Editing a minibinder against an archaeal plasmid stabilization protein

The target was a plasmid stabilization protein from unclassified Euryarchaeota, possibly a single domain of it.

Target sequence: MGPRAVAAEKALQPKQRKKLEWWIARLKQDAFAGDQIPKALIPPQLATRSGLPAPIANAWRFELPLAHRGVYTVQSTPGIGAVVLILEILSHKDYDRLFGYG

Starting binder: MDYIILIMLRYFVEAARESGAEIFLENNRVTVEFKSEEARRRFLEFLVNEVGYSREEAEEIVRELGRFKEEEQ

This is the structural model for those sequences.
Amino acid sequence: MGPRAVAAEKALQPKQRKKLEWWIARLKQDAFAGDQIPKALIPPQLATRSGLPAPIANAWRFELPLAHRGVYTVQSTPGIGAVVLILEILSHKDYDRLFGYG
Amino acid sequence: MDYIILIMLRYFVEAARESGAEIFLENNRVTVEFKSEEARRRFLEFLVNEVGYSREEAEEIVRELGRFKEEEQ
């Protein structure tokens, strides 16, 4: 029940959790269903602040109710189709601060 | 046949931290390296008990993204 465990994130309200479960199901069928973030706009610290030892090569996002956004990266893995690695689920304010928008 | 593994990075990182495992990112591929079978077991148990993956899903994550450090030559 990995996707349902992810949807149990304590900070999410019920409508956000329901939409997150929808996005998890969608991304498990099409890893590229979100909106691609242009490479030039990916903050260099996005991956490292999230706990990765180096910058990521791609980033994608999807929207949740109350102006929250999920940010993820996609990786190819031999033997399966892909790994979708959700890096952050951010409020509007936190997203703008991380991505440098005013 | 082909399918997608979906992971919340926060929990992957915490599992590595709690088990003493190390995370690598090489060629845009994330892996976790275990120093022992006990570290691997602790990592897997964190995914199941704290994150809530099924044991099958947790085993899949470890199989696809995990490796042992004991391969030094």

All structures and binding effects described here were computed, not measured.

The first round combined L9A and R29E. Binder L9, at the start of the first helix, lay against target S50, L52, L85 and L87, while R29, in the third strand, grazed target residues Q75 to P78. Predicted affinity was higher, and this became the baseline. A9 kept the backbone hydrogen bond to target I86 but withdrew from S50 and L52, and E29 settled against target S76, T77 and P78. Either edit could have been responsible.

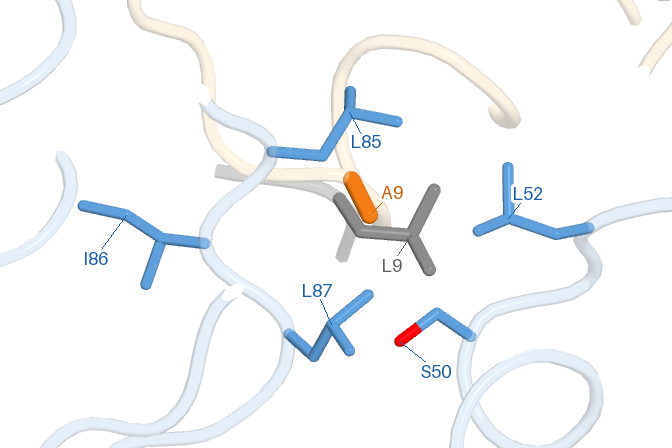
L9A beside target S50, L52, L85, I86 and L87, with the old side chain gray, the new one orange and target residues blue. Here and below, any dashes link polar atoms that lie close in one sampled model; the description keeps to bonds found in a majority of the models.

Round two tried L6M, A9F, F24P and N28L. L6, in the first strand, nestled among target I24, L27, K28, V84 and I86. A9 lay by target L85 and L87, F24 brushed target P53, and N28 made a backbone bond to target S76. The variant ranked far lower and could not be placed reliably. A proline in the second strand or a bulky ring at position 9 might each have been disruptive.

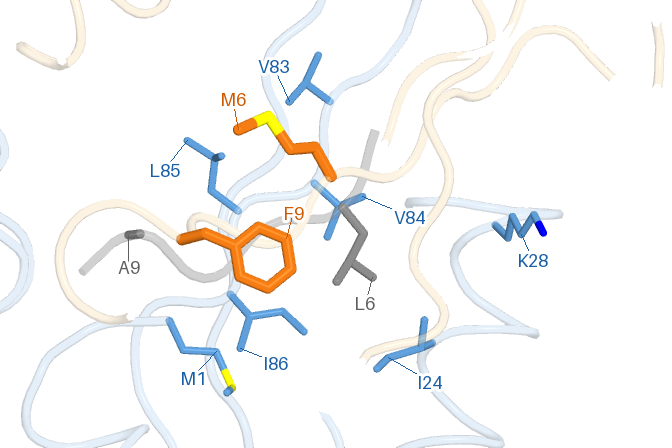
L6M and A9F with target I24, K28 and V83 to I86.

Next came T31S alone, at a third-strand position touching target P78. The modelled interface improved, and the edit was kept. Serine still touched P78, while binder N28 and E29 gained hydrogen bonds to target S76 and Q75, respectively. Losing a methyl group may have let this edge of the binder seat more closely.

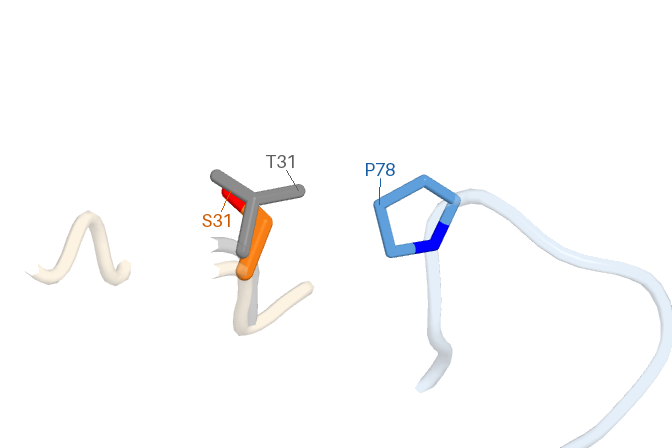
T31S next to target P78.

Round four paired R10K with L25F. R10, in the first helix, skimmed target A8 and S50, and L25, in the second strand, rested on target P53 and A54. The pair was disfavored by the calculation. K10 remained peripheral, while F25 also reached target L52, I56, Q75 and L85, and binder V30 lost L85. The ring may have crowded its neighbor, although the lysine could share the blame.

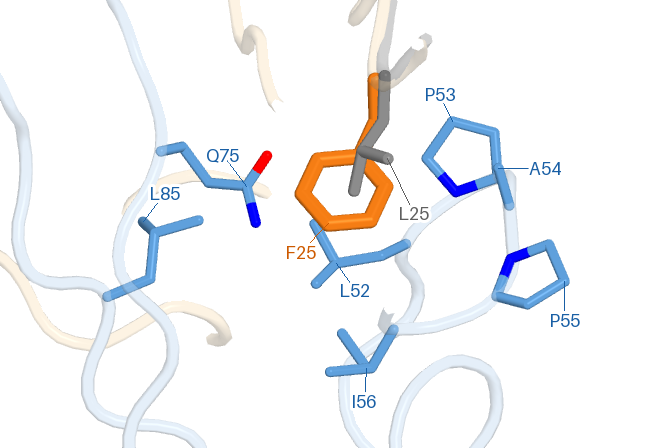
L25F among target L52 to I56, Q75 and L85.

Round five tested L6A, shortening the leucine that sat among target I24, L27, K28, V84 and I86. The ranking was essentially unchanged, so the baseline stood. Alanine retained only K28 and V84. The contacts do not explain why giving up so much nonpolar packing cost so little.

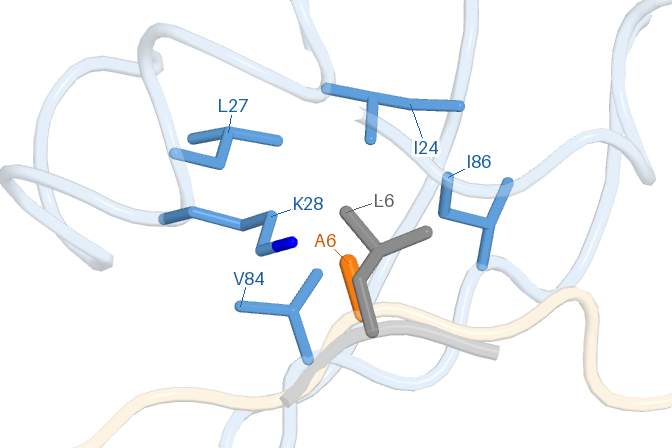
L6A with target I24, L27, K28, V84 and I86.

In round six the edits were I5E and V51I. I5, in the first strand, made backbone bonds to target A82 and V84 and touched V83. V51, in the second helix, bonded to the backbone of target R4 and touched A5. Predicted affinity was much lower, and no dependable complex emerged. A charge on the pairing strand was a plausible cause, but this round could not separate it from V51I.

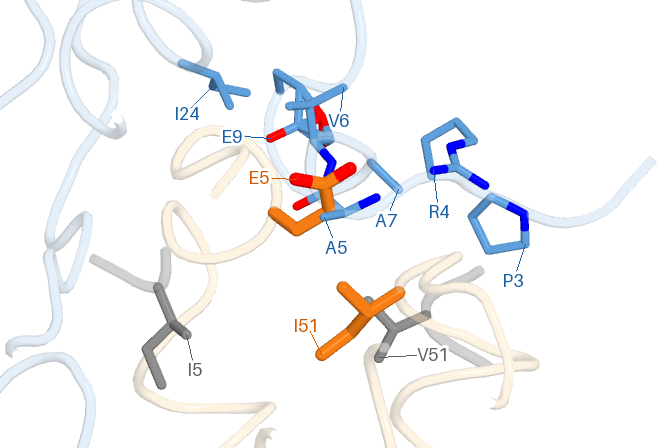
I5E and V51I overlaid on the earlier design's pose, near target P3 to A7, E9 and I24.

Round seven changed only that isoleucine beside target V83, with I5S. This too ranked far lower and left the binding geometry unresolved. Serine can make the same backbone bonds, so the side chain evidently mattered. Isoleucine is hydrophobic and favors a strand conformation, and both polar replacements probably weakened the support it gave.

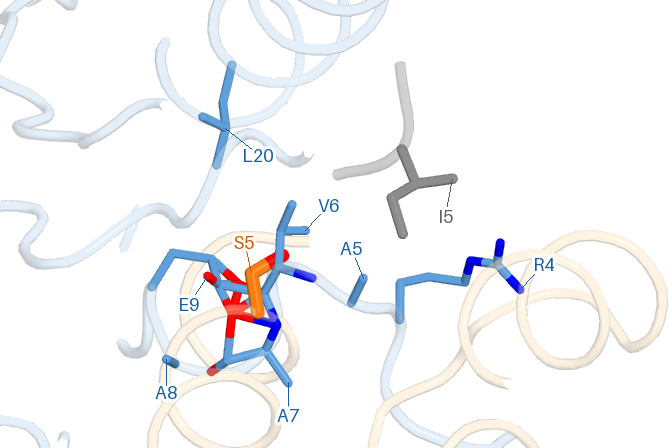
I5S overlaid on the earlier design's pose, near target R4 to E9 and L20.

Round eight introduced I4W in the loop before the first strand, where isoleucine touched target K28, D30 and A31. The modelled interface deteriorated. Tryptophan added target F32, V74 and A82 and a backbone bond to K28, but binder Y3 lost its backbone bond to A82 and binder L65 lost target V83. The large ring seems to have gained its contacts at its neighbors' expense.

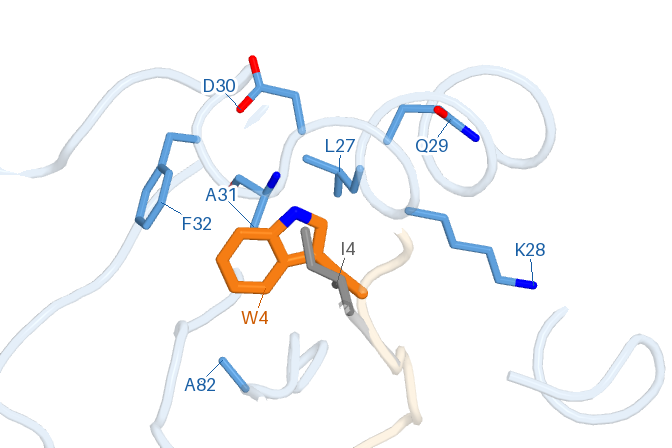
I4W beside target L27 to F32 and A82.

Round nine brought together Y3I, N28G, G52R and Y53F, all in loops. Y3 touched target G81 and bonded to A82, N28 bonded to target S76, G52 grazed target P3 and R4, and Y53 had no lasting contact. The calculation strongly disfavored the set. The binder shifted, with I3 taking over target K28 and A31 and I4 now pairing with target A82 and V84, suggesting a slipped strand register. G28 kept the S76 bonds, and R52 and F53 approached target R4. No edit could be singled out.

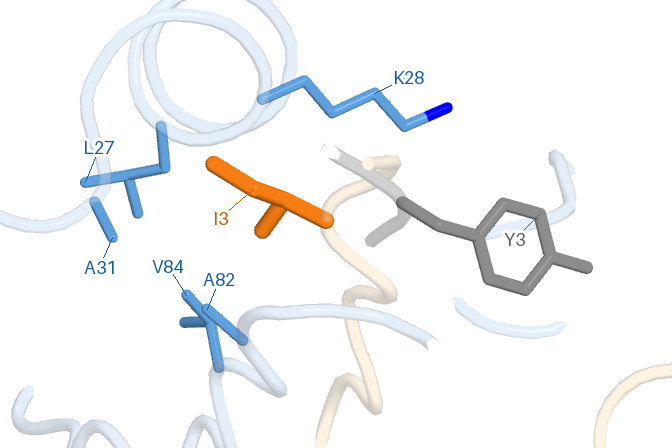
Y3I with target L27, K28, A31, A82 and V84, the old binder laid onto the new pose.

For round ten the edits were E29K and Y53R. E29 made a backbone hydrogen bond to target Q75 and lay along S76, T77 and P78, whereas Y53 was free of the target. Predicted affinity fell sharply. K29 only skimmed Q75 and T77, binder N28 lost its bonds to target S76, and R53 found no partner. The damage near position 29 pointed to the lysine, without isolating it.

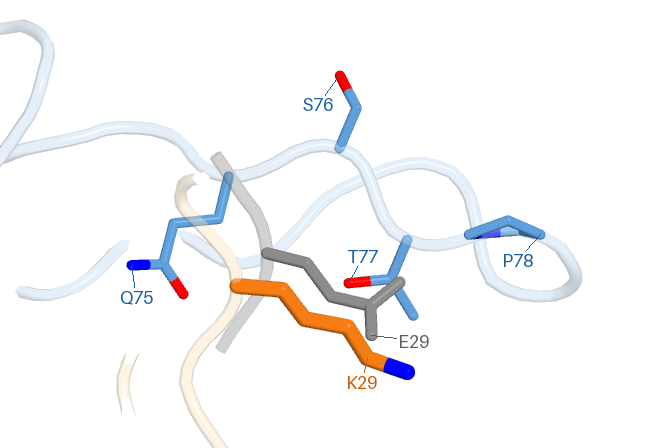
E29K alongside target Q75 to P78.

Round eleven tried E29D, keeping the charge of the glutamate that lay along target S76 to P78. The design ranked much lower. Aspartate held the Q75 bond but lost that packing, and binder N28 and V30 each lost a bond to target S76. Negative charge alone was therefore not enough, and glutamate's extra reach probably helped seat this strand.

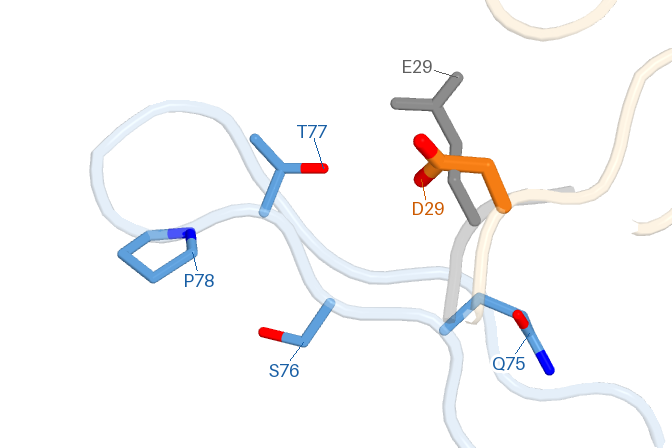
E29D alongside target Q75 to P78.

Round twelve combined Y3P, M8E, V51A and E60R. Y3 met target G81 and A82, M8 in the first strand touched target I86, V51 met target R4 and A5, and E60 in the third helix had no persistent contact. The calculation favored this variant, and all four edits entered the baseline. E8 hydrogen bonded to the backbone of target A5, A51 only brushed target G2, and R60 stayed clear. Binder P3 and D2 engaged target Q29, and binder D2 and I4 made new contacts with target K28. The rearranged N-terminus and the glutamate's bond were both plausible contributors.

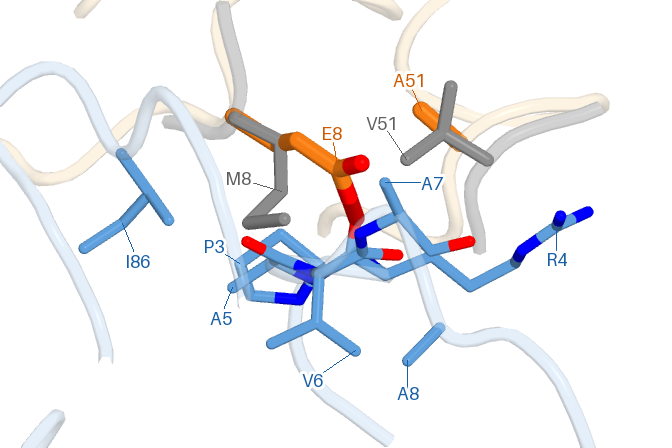
M8E and V51A near target P3 to A8 and I86.

Round thirteen made D2Y, P3I, I4L and A9L. Binder D2 and P3 held target Q29, I4 sat among target K28, A31 and A82 to V84, and A9 bonded to target I86. The modelled interface deteriorated badly. The three new N-terminal residues merely grazed the target's I80 to V84 stretch, while L9 reached target S50, L52, L85 and L87. Either the loosened terminus or the leucine could have accounted for the loss.

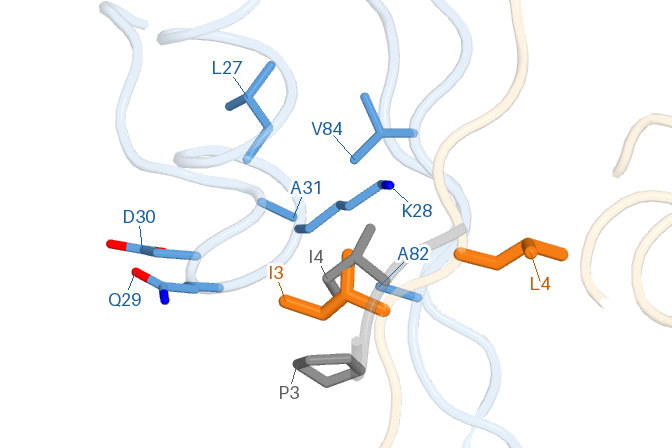
I4L and P3I with target L27 to A31, A82 and V84.

Round fourteen tested E8S, V13P, F24E and E29L. E8 bonded to target A5, V13 in the first helix touched target G51 and L52, F24 brushed target P53, and E29 lay along target Q75 to P78. Predicted affinity was far lower, with no trustworthy placement of the binder. Proline within a helix and the loss of E29 were both reasonable suspects.

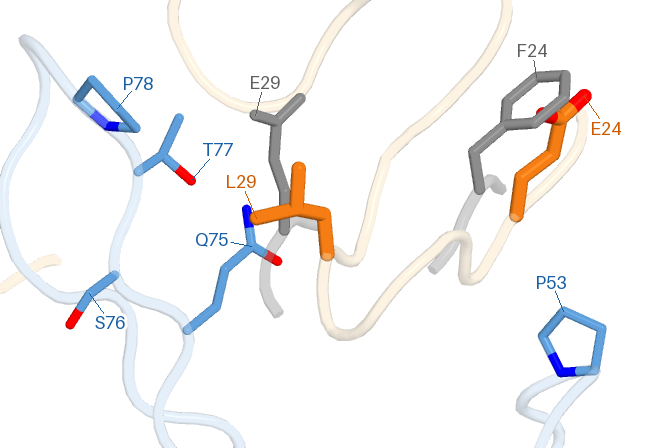
E29L and F24E near target P53 and Q75 to P78.

Round fifteen took A9L on its own, where alanine's contact was its backbone bond to target I86. It ranked far below the baseline. Leucine kept that bond and regained target S50, L52, L85 and L87, yet binder D2 and P3 lost their hold on target K28 and Q29. Bulk here may have tilted the binder, which would also fit the gain in round one and the loss in round thirteen.

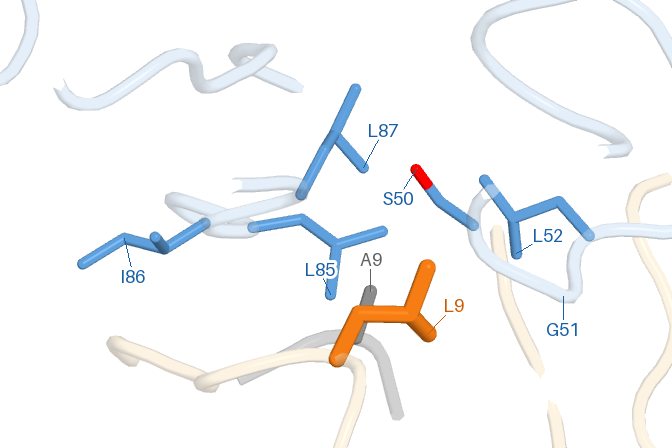
A9L among target S50 to L52 and L85 to I86 and L87.

In round sixteen, E57F replaced a third-helix glutamate that formed a salt bridge with target K28. Predicted affinity stayed about level, and the baseline was retained. Phenylalanine made no stable target contact. The bridge apparently contributed little, as is common for ion pairs exposed to water.

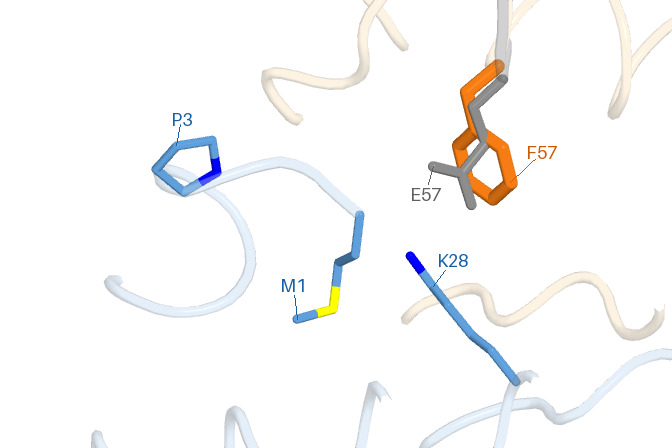
E57F with target M1, P3 and K28.

Round seventeen combined L6P, Y11W, V13S and A51G. L6 occupied the patch around target I24 and V84, V13 touched target G51 and L52, and Y11 and A51 skimmed target R4 and G2, respectively. The combination was heavily disfavored. P6 kept only target I24 and K28, S13 lost L52, W11 grazed target E9, and G51 lost contact. Since alanine had been tolerated at position 6, proline may have distorted the strand's backbone, though the other edits could have contributed.

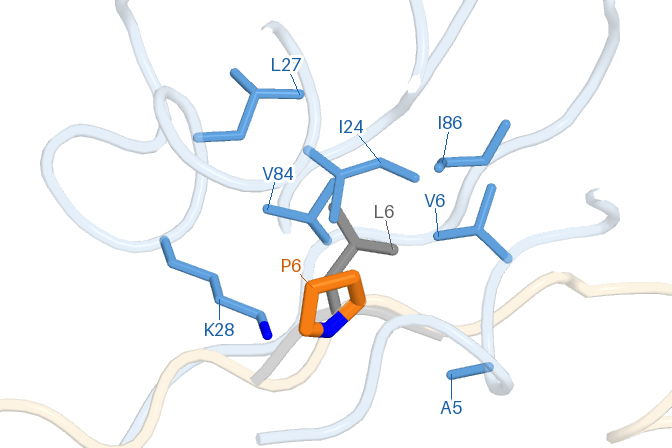
L6P with target A5, V6, I24, L27, K28, V84 and I86.

The best design was the one from round twelve, carrying Y3P, M8E, L9A, R29E, T31S, V51A and E60R. It ranked far above the start, with a confidently predicted interface.

Final binder: MDPIILIEARYFVEAARESGAEIFLENNEVSVEFKSEEARRRFLEFLVNEAGYSREEAERIVRELGRFKEEEQ

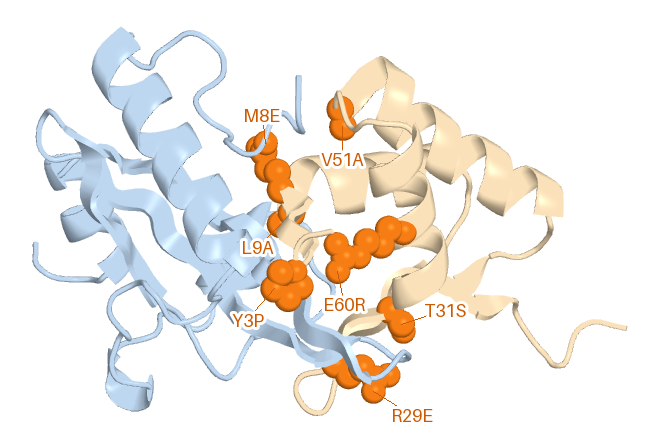
The final complex, with the target pale blue, the binder pale orange and side chains that differ from the start as orange spheres.

Against this target, the predictions favor a binder strand whose backbone pairs with V84 and I86 through positions 5, 7 and 9. They favor a hydrophobic residue such as isoleucine at binder position 5, small alanine at 9, and isoleucine over tryptophan at 4. Along target Q75 to P78, they favor glutamate at binder 29 and serine at 31, with N28 and V30 bonding to target S76. Binder V13 and L25 supply moderate nonpolar bulk near target L52, while binder D2 and P3 meet target Q29 and E8 meets target A5, although none of these was tested alone. The L6 side chain and the E57 salt bridge each appeared dispensable. The calculations argue against polar residues at 5, leucine at 9, aspartate at 29 and, less certainly, lysine at 29 or proline within strands and helices. Larger side chains repeatedly added contacts while lowering predicted affinity, so the better guide was whether an edit left its neighbors' pairing intact.